Client: My target is a glutamine amidotransferase: MPAAPSALRLAVVEVTRSRPHDSAYHSYIDLLNSRVVREAEAQGYSVSRIAAADVGAEALLESTRDADAIVVMGGEDIAPRFYGGASEYPSQGRHFEVADEAQIALVRRAVETSTPLLGICRGLQIINVALGGTLVQDIGTETIHKNLDVPVDETMAGHDVAVRASSRLAATLGASVVVQSAHHQAVDALGSGLVVVATAADGLPEAVEHVSAPIIGIQWHPEDPGAPVGQLELLLAALHRDEALAA

My starting nanobody, numbered sequentially along the chain, is: QVQLVESGGGSVQAGGSLRLSCAASGSISSFYAVGWFRQAPGKEREGVAALDLDFGIPYYADSVKGRFTVSLDNAKNTVYLQMNSLKPEDTALYYCAARRERRAFLFRPDYYDYWGQGTQVTVSA

A model of the two together, with the target as the first chain:
């Protein structure tokens, strides 16, 4: 179906299109990413789906130069060198440093150009690291933020988050939100220009906003099939409203 | 530097109540969070309650949720821990702690920069 004239262009940026080492994880991640693409298309976006590790920073920046909005999807841990973390840490997974470098560069450009950007899960962490922040490398095994020792499609755990009433996020989702989460890392020191706008029952940061650029990161997964109806839809709709970003 | 002084500890029978106070020598509102921790003999120090001063939201360990309430009197520069329906397993030395920077985890003792000397709470059966 051809895009309508003047359709807004959305780039959905993921880590990689190939995970031969973990096909179950890849299938689940592809499900999540496809749900964002499908919902964005239903809202009338012309969507480009791009894998940062597969194309690299130069190609990613070039192909997204004219994007009207960007979504940075979840995925693997950011390599510690990008935030000065320990080279080895508990529950350490595979790193895709080409994706890390490319997505960091993409966020930095989006801040400079005031391009609307939503970071989901890893995407929040990329926003923080891109702006000089750090991460907690492992939040431990006794957590509300994921189910443990289950198949990958059962890792999402439901919990409440409190959202700062004055935030752009609260204007979109309200001040109290039920979310689906699966993450073992979290934001620690904040990057420049970021403020925490949502927090979990254990005090972990769950969302950030940039003070002047239309950049929002959330630690949870609105694209998970178990997420509250309409949550993803509202977040994607907010990306294309200039008035909402100016507030 | 900031000093924290706990008071209000004592002995009480099970089912009773106590209110702990944590008075700060500097402005308490300059901290990201104030937490209450406890340590029973032979056990590790554990988080009990914390107040996120940025969001104004209290947090509680599962073992005390519904029985304990943390609050702030900003005018008196004092944080309180109201402890109701006390149990013998609540017996411990209770500490007030504060941290200046936003960090993950409100119940990690190593993230807190300032500590009081502690006040003893003893709950008899």
């Amino acid at each position: 179906m051809p895009a309508a004239p003047s359709a807004l262009r959305l780039a959905v940026v993921e880590v990689t299109r190939s995970r031969p080492h973990d096909s179950a994880y890849h299938s689940y991640i592809d499900l999540l990413n496809s749900r964002v693409v499908r919902e964005a298309e239903a809202q009338g976006y012309s969507v480009s789906r791009i894998a940062a590790a597969d194309v690299g920073a130069e190609a990613l920046l070039e192909s997204t130069r004219d994007a009207d909005a960007i979504v940075v999807m979840g995925g693997e841990d950011i390599a510690p060198r990008f935030y000065g973390g320990a080279s080895e840490y508990p529950s350490q997974g595979r790193h895709f440093e080409v994706a890390d470098e490319a997505q960091i560069a993409l966020v930095r450009r989006a801040v400079e150009t005031s391009t609307p950007l939503l970071g989901i899960c890893r995407g929040l962490q990329i926003i923080n690291v891109a702006l000089g922040g750090t991460l907690v490398q492992d939040i431990g095994t006794e957590t509300i933020h994921k189910n443990l020792d289950v198949p990958v499609d059962e890792t999402m755990a439901g919990h409440d988050v409190a959202v700062r009433a004055s935030s752009r996020l609260a204007a979109t989702l309200g001040a109290s939100v039920v979310v689906q989460s699966a993450h073992h890392q979290a934001v620690d020191a904040l990057g420049s220009g970021l403020v925490v706008v949502a927090t979990a029952a254990d005090g972990l940061p769950e969302a950030v906003e940039h003070v002047s650029a239309p950049i929002i990161g959330i630690q949870w997964h609105p694209e998970d099939p178990g997420a509250p109806v309409g949550q993803l839809e509202l977040l994607l709709a907010a990306l294309h409203r200039d008035e909402a970003l100016a507030a | 530097q900031v000093q924290l002084v706990e008071s209000g500890g004592g002995s009480v029978q099970a089912g009773g109540s106590l209110r702990l106070s944590c008075a700060a020598s500097g402005s308490i509102s300059s901290f990201y969070a104030v937490g209450w921790f406890r340590q029973a003999p032979g056990k590790e120090r554990e988080g009990v309650a914390a107040l996120d001063l940025d969001f104004g939201i209290p947090y509680y360990a599962d073992s005390v949720k519904g029985r304990f309430t943390v609050s702030l009197d900003n005018a008196k520069n004092t944080v309180y821990l109201q402890m109701n329906s006390l149990k013998p397993e609540d017996t411990a030395l209770y500490y007030c702690a504060a941290r200046r920077e936003r960090r993950a985890f409100l119940f990690r003792p190593d993230y807190y920069d300032y500590w009081g000397q502690g006040t003893q709470v003893t709950v008899s059966a």

Consultant: All structures and binding outcomes here are computed, not measured.

Client: The binder's Phe105, in CDR3, rests against the target's Val136, Ile139 and Leu204. Could F105L give a tighter hold?

Consultant: Yes, the predicted hold is tighter, and this design becomes the parent. Leu105 keeps only the Val136 contact, so this nonpolar patch may accommodate a smaller side chain more comfortably than a ring.

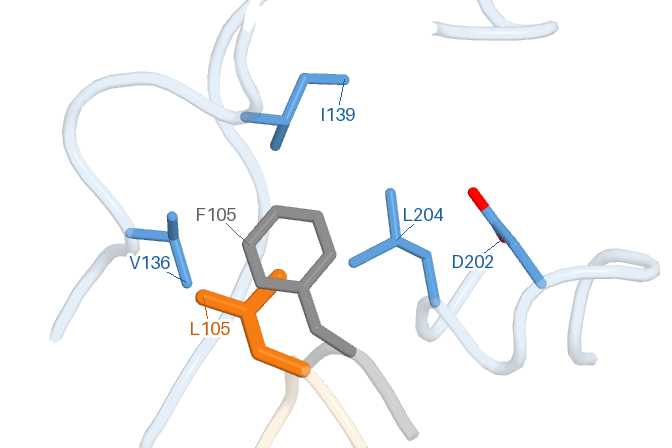
F105L beside target Val136, Ile139 and Leu204, with the old side chain gray, the new one orange and target residues blue. Each close-up shows one of several predicted models, with close polar atoms joined by dashes; only those that persist from model to model count as bonds in the text.

Client: In CDR3, Arg102 touches target Val196 near the like-charged Arg164, Leu106 grazes Asp202 and Gly203, and Tyr111 hydrogen-bonds to Asp188. Does R102P/L106Y/Y111D weaken or strengthen binding?

Consultant: It strengthens predicted binding, and all three substitutions carry forward. Pro102 sits against target Leu190 and Val196, Tyr106 meets Gly203, and the binder's Arg108 gains a salt bridge to Asp188. These gains may outweigh placing Asp111 near that same acid and losing two other binder contacts: Phe55 with Val196, and Tyr59's hydrogen bond to Thr199. No single substitution can take the credit.

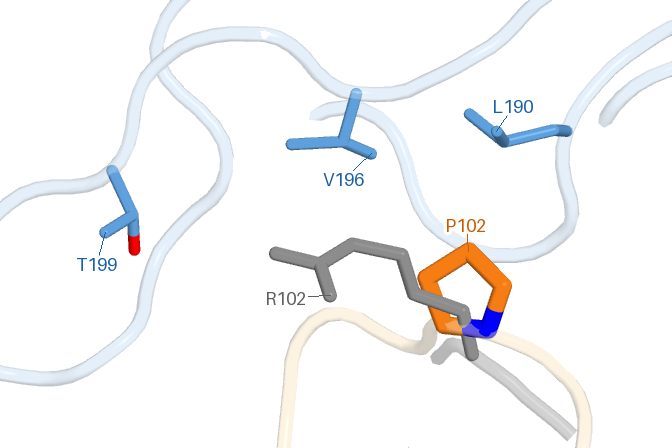
R102P with target Leu190, Val196 and Thr199.

Client: The binder's Leu105 touches target Val136. Does L105A help or hurt?

Consultant: Neither, in the prediction, so the parent stays. Ala105 has no consistent target contact, while binder Phe55 regains Val196. Leucine's contact appears dispensable.

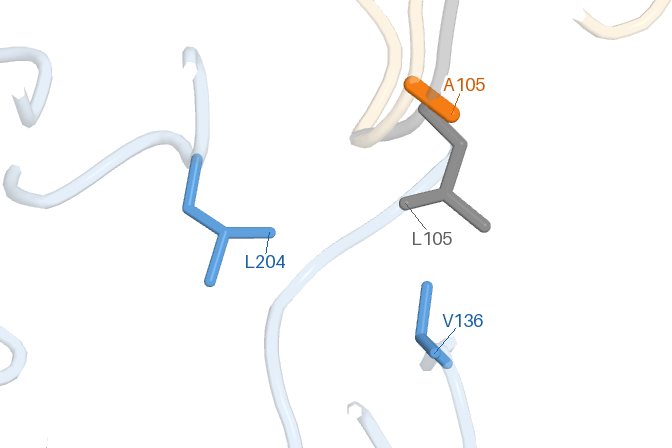
L105A with target Val136 and Leu204.

Client: Phe55, in CDR2, lies against target Ala162, Arg164, Val197, Ala198 and Thr199. Is F55V beneficial, detrimental or neutral?

Consultant: Strongly detrimental, as modelled. No reliable binding pose emerges, so we keep phenylalanine. Valine is probably too short to cover the strand surface that the flat ring spans.

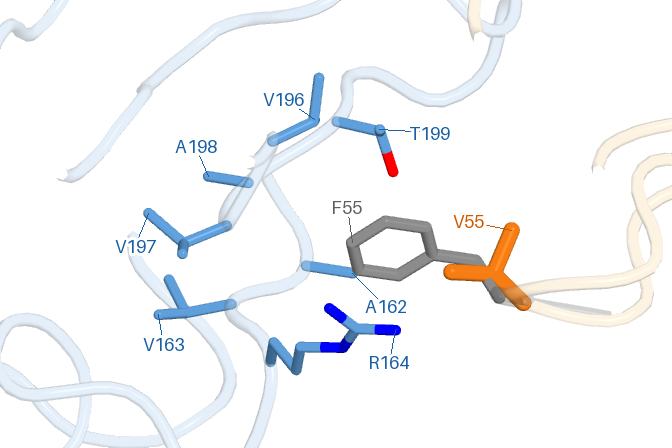
F55V with target Ala162, Arg164 and Val196 through Thr199.

Client: Ala104, in CDR3, nestles against target Asp188 and makes a backbone hydrogen bond to it. How does A104I bind compared with the parent?

Consultant: It is predicted to bind far more weakly, with no trustworthy pose, so alanine stays. A bulky, branched side chain plausibly crowds the close approach that the hydrogen bond requires.

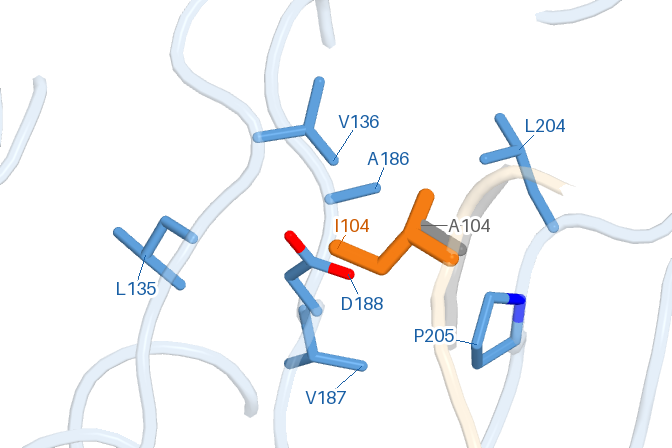
A104I laid onto the parent's pose, with target Val136, Val187, Asp188 and Pro205.

Client: Back at the binder's Phe55, which covers target Ala162, Arg164 and Val197 through Thr199, could F55P tighten the hold?

Consultant: No, the expected hold is much looser, and the design is set aside without a dependable pose. Proline lacks the aromatic ring's reach, and its constrained backbone may also distort CDR2.

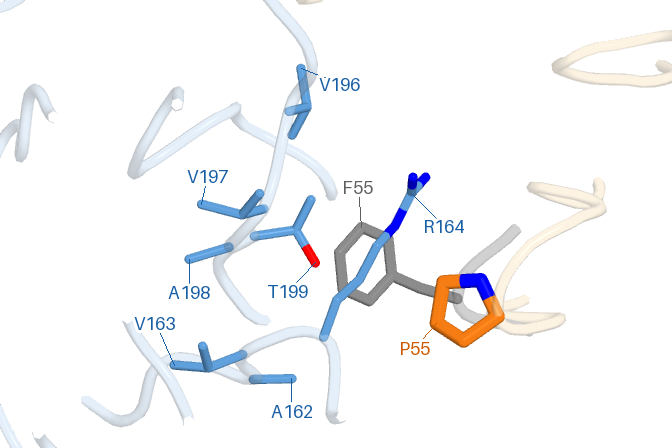
F55P with target Ala162, Arg164 and Val196 through Thr199.

Client: Does L105K, replacing the binder's leucine against target Val136, weaken or strengthen binding?

Consultant: It weakens computed binding, so the parent is unchanged. Lys105 only brushes Val136. Since alanine is tolerated here, lost packing is an unlikely explanation; a charge beside a nonpolar patch is the likelier problem.

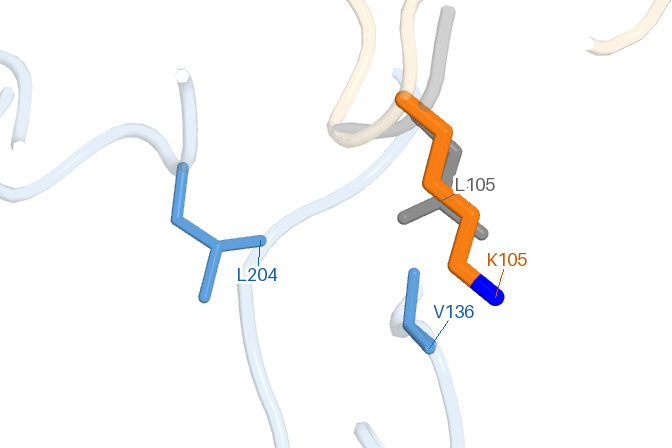
L105K with target Val136 and Leu204.

Client: Tyr59, in CDR2, leans on target Asp202 and Gly203. Does Y59F help or hurt?

Consultant: Neither: predicted binding is about the same, and tyrosine stays. Phe59 keeps both contacts, and binder Phe55 picks up Val196. The hydroxyl seems to add little, consistent with its hydrogen bond to Thr199 already being absent in the parent.

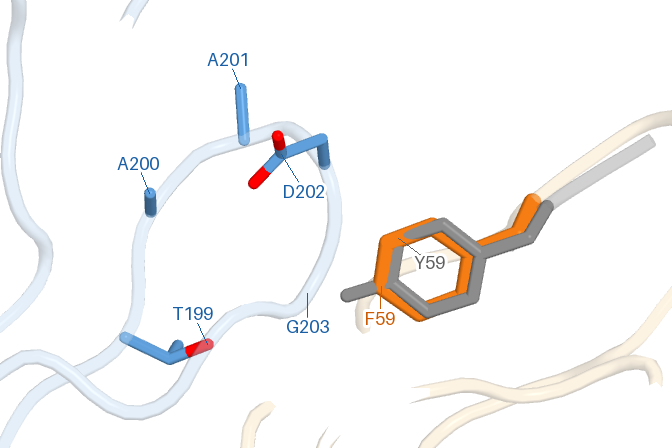
Y59F with target Thr199, Asp202 and Gly203.

Client: Asp52, in CDR2, has no stable contact with the target. Which label fits D52N: beneficial, detrimental or neutral?

Consultant: Beneficial, by prediction, making this the new parent. Asn52 has no stable contact either, but nearby binder Phe55 regains target Val196. That contact also appears in designs that do not improve, so the contacts leave the gain unexplained. Removing the charge might help the loop settle.

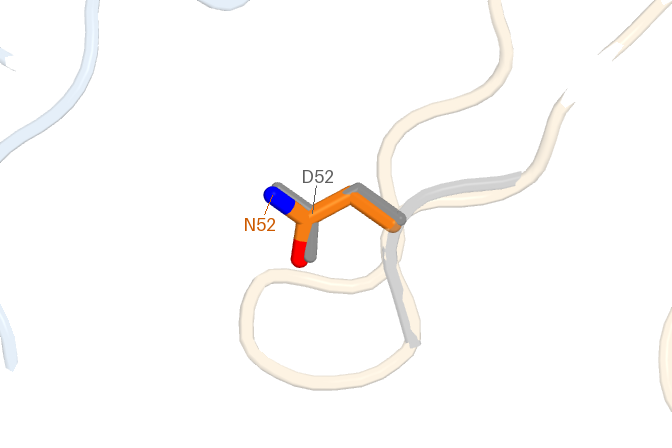
D52N, with no target residue close enough to be drawn.

Client: The binder's Phe55 now spans target Ala162, Arg164 and Val196 through Thr199. How does F55L compare with the parent?

Consultant: It binds much more weakly in the model and is not kept. Leu55 retains only Thr199, though binder Ala104 gains Pro205. Hydrophobicity alone seems insufficient; this site probably needs the ring's breadth.

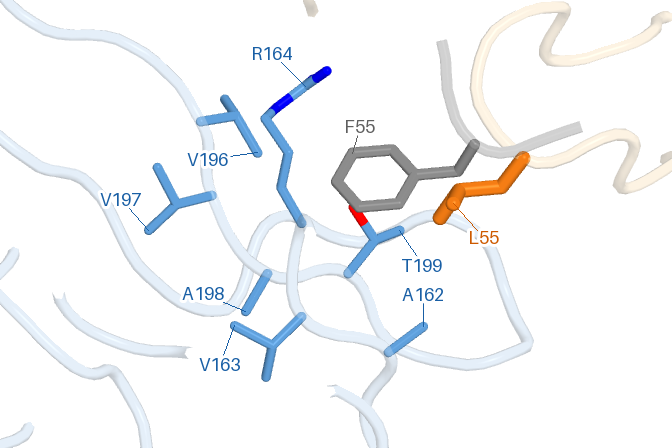
F55L with target Ala162, Arg164 and Val196 through Thr199.

Client: In CDR3, Pro102 contacts target Leu190 and Val196, Leu105 contacts Val136, and Tyr112 makes no lasting target contact. Could P102Y/L105G/Y112A give a tighter hold?

Consultant: No, a far looser one is predicted, with no credible pose, so the parent stands. Tyrosine may crowd proline's site, glycine may make the loop too flexible, or losing Tyr112 may remove internal support. This design cannot separate those possibilities.

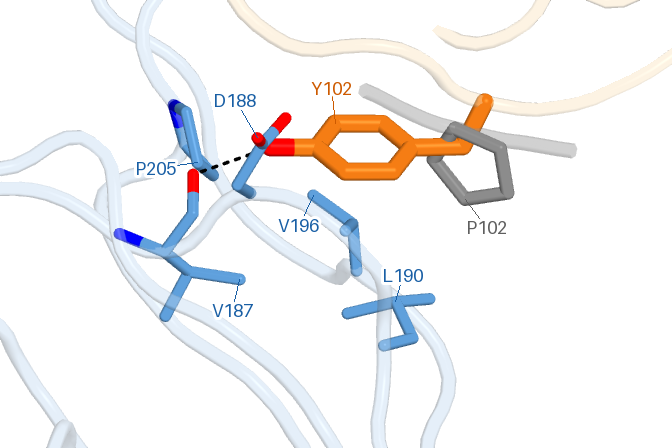
P102Y with target Asp188, Leu190 and Val196.

Client: The binder's Phe55 covers its strand patch around target Val197, Ile57 in CDR2 skims Thr199 and Ala201, and Tyr106 rests on Gly203. Does F55Y/I57T/Y106S weaken or strengthen binding?

Consultant: It greatly weakens modelled binding, leaves no convincing pose and is dropped. The added hydroxyl at 55 may fit poorly, while threonine and serine offer less packing surface. With three substitutions together, tyrosine at 55 cannot be singled out.

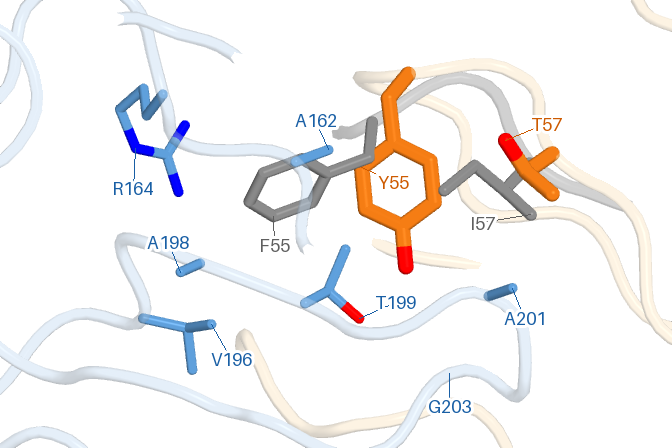
F55Y and I57T laid onto the parent's pose, with target Arg164, Val196, Thr199 and Ala201.

Client: With Asn52 in place, the binder's Tyr59 still touches target Asp202 and Gly203. Does Y59F help or hurt here?

Consultant: Neither, according to the prediction, so Tyr59 remains. Phenylalanine preserves both contacts, again suggesting that the ring alone is enough for this packing.

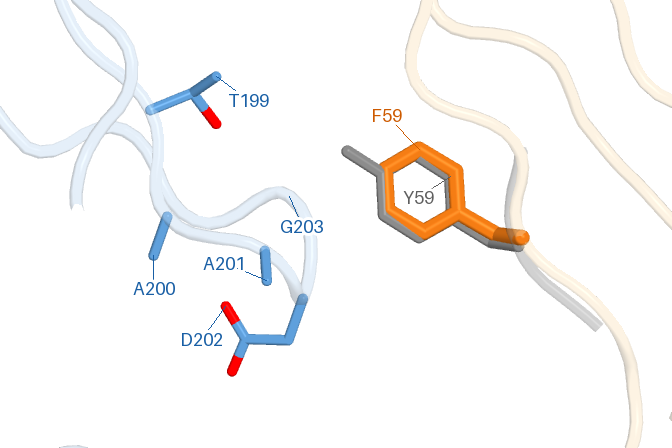
Y59F with target Thr199 through Gly203.

Client: Arg99, in CDR3, has no persistent target contact. Would you call R99F beneficial, detrimental or neutral?

Consultant: Beneficial for predicted binding, and it is kept. Phe99 also stays off the target, but binder Ala104 gains Pro205 and Tyr106 hydrogen-bonds to the backbone of Gly203, while Tyr59 loses its Gly203 contact. The effect looks indirect, perhaps through a change in how CDR3 is supported.

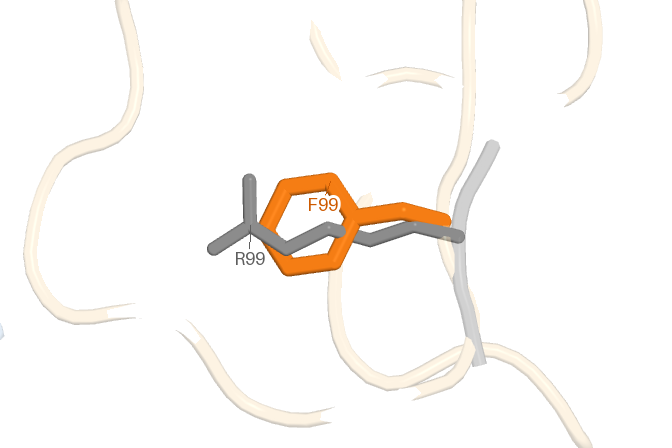
R99F, with no target residue near enough to be drawn.

Client: Which design is best overall?

Consultant: The one carrying D52N/R99F/R102P/F105L/L106Y/Y111D, which has a confidently modelled interface and is predicted to bind far better than the start: QVQLVESGGGSVQAGGSLRLSCAASGSISSFYAVGWFRQAPGKEREGVAALNLDFGIPYYADSVKGRFTVSLDNAKNTVYLQMNSLKPEDTALYYCAAFREPRALYFRPDDYDYWGQGTQVTVSA

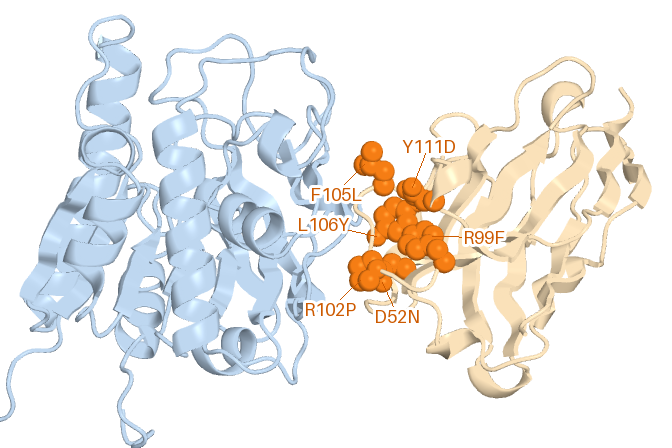
The final complex, with the target pale blue, the binder pale orange and side chains that differ from the start as orange spheres.

Client: What does this target want from a binder?

Consultant: In CDR2, the predictions favor phenylalanine at 55, covering target Arg164 and Val196 through Thr199, beside Asp54's salt bridge to Arg164. Either tyrosine or phenylalanine serves at 59.

In CDR3, they favor a small residue at 104, whose backbone bonds to target Asp188, with Arg103 and Arg108 pairing with that same acid. Position 105 suits a modest nonpolar side chain, leucine or alanine, near Val136. Pro102 against Leu190 and Val196 and Tyr106 against Gly203 belong to the favored design, though neither is assessed alone. Away from direct contact, Asn52 and Phe99 are preferred to the original charged residues.

The predictions argue against valine, proline or leucine at 55, bulk such as isoleucine at 104, and lysine or a return to phenylalanine at 105.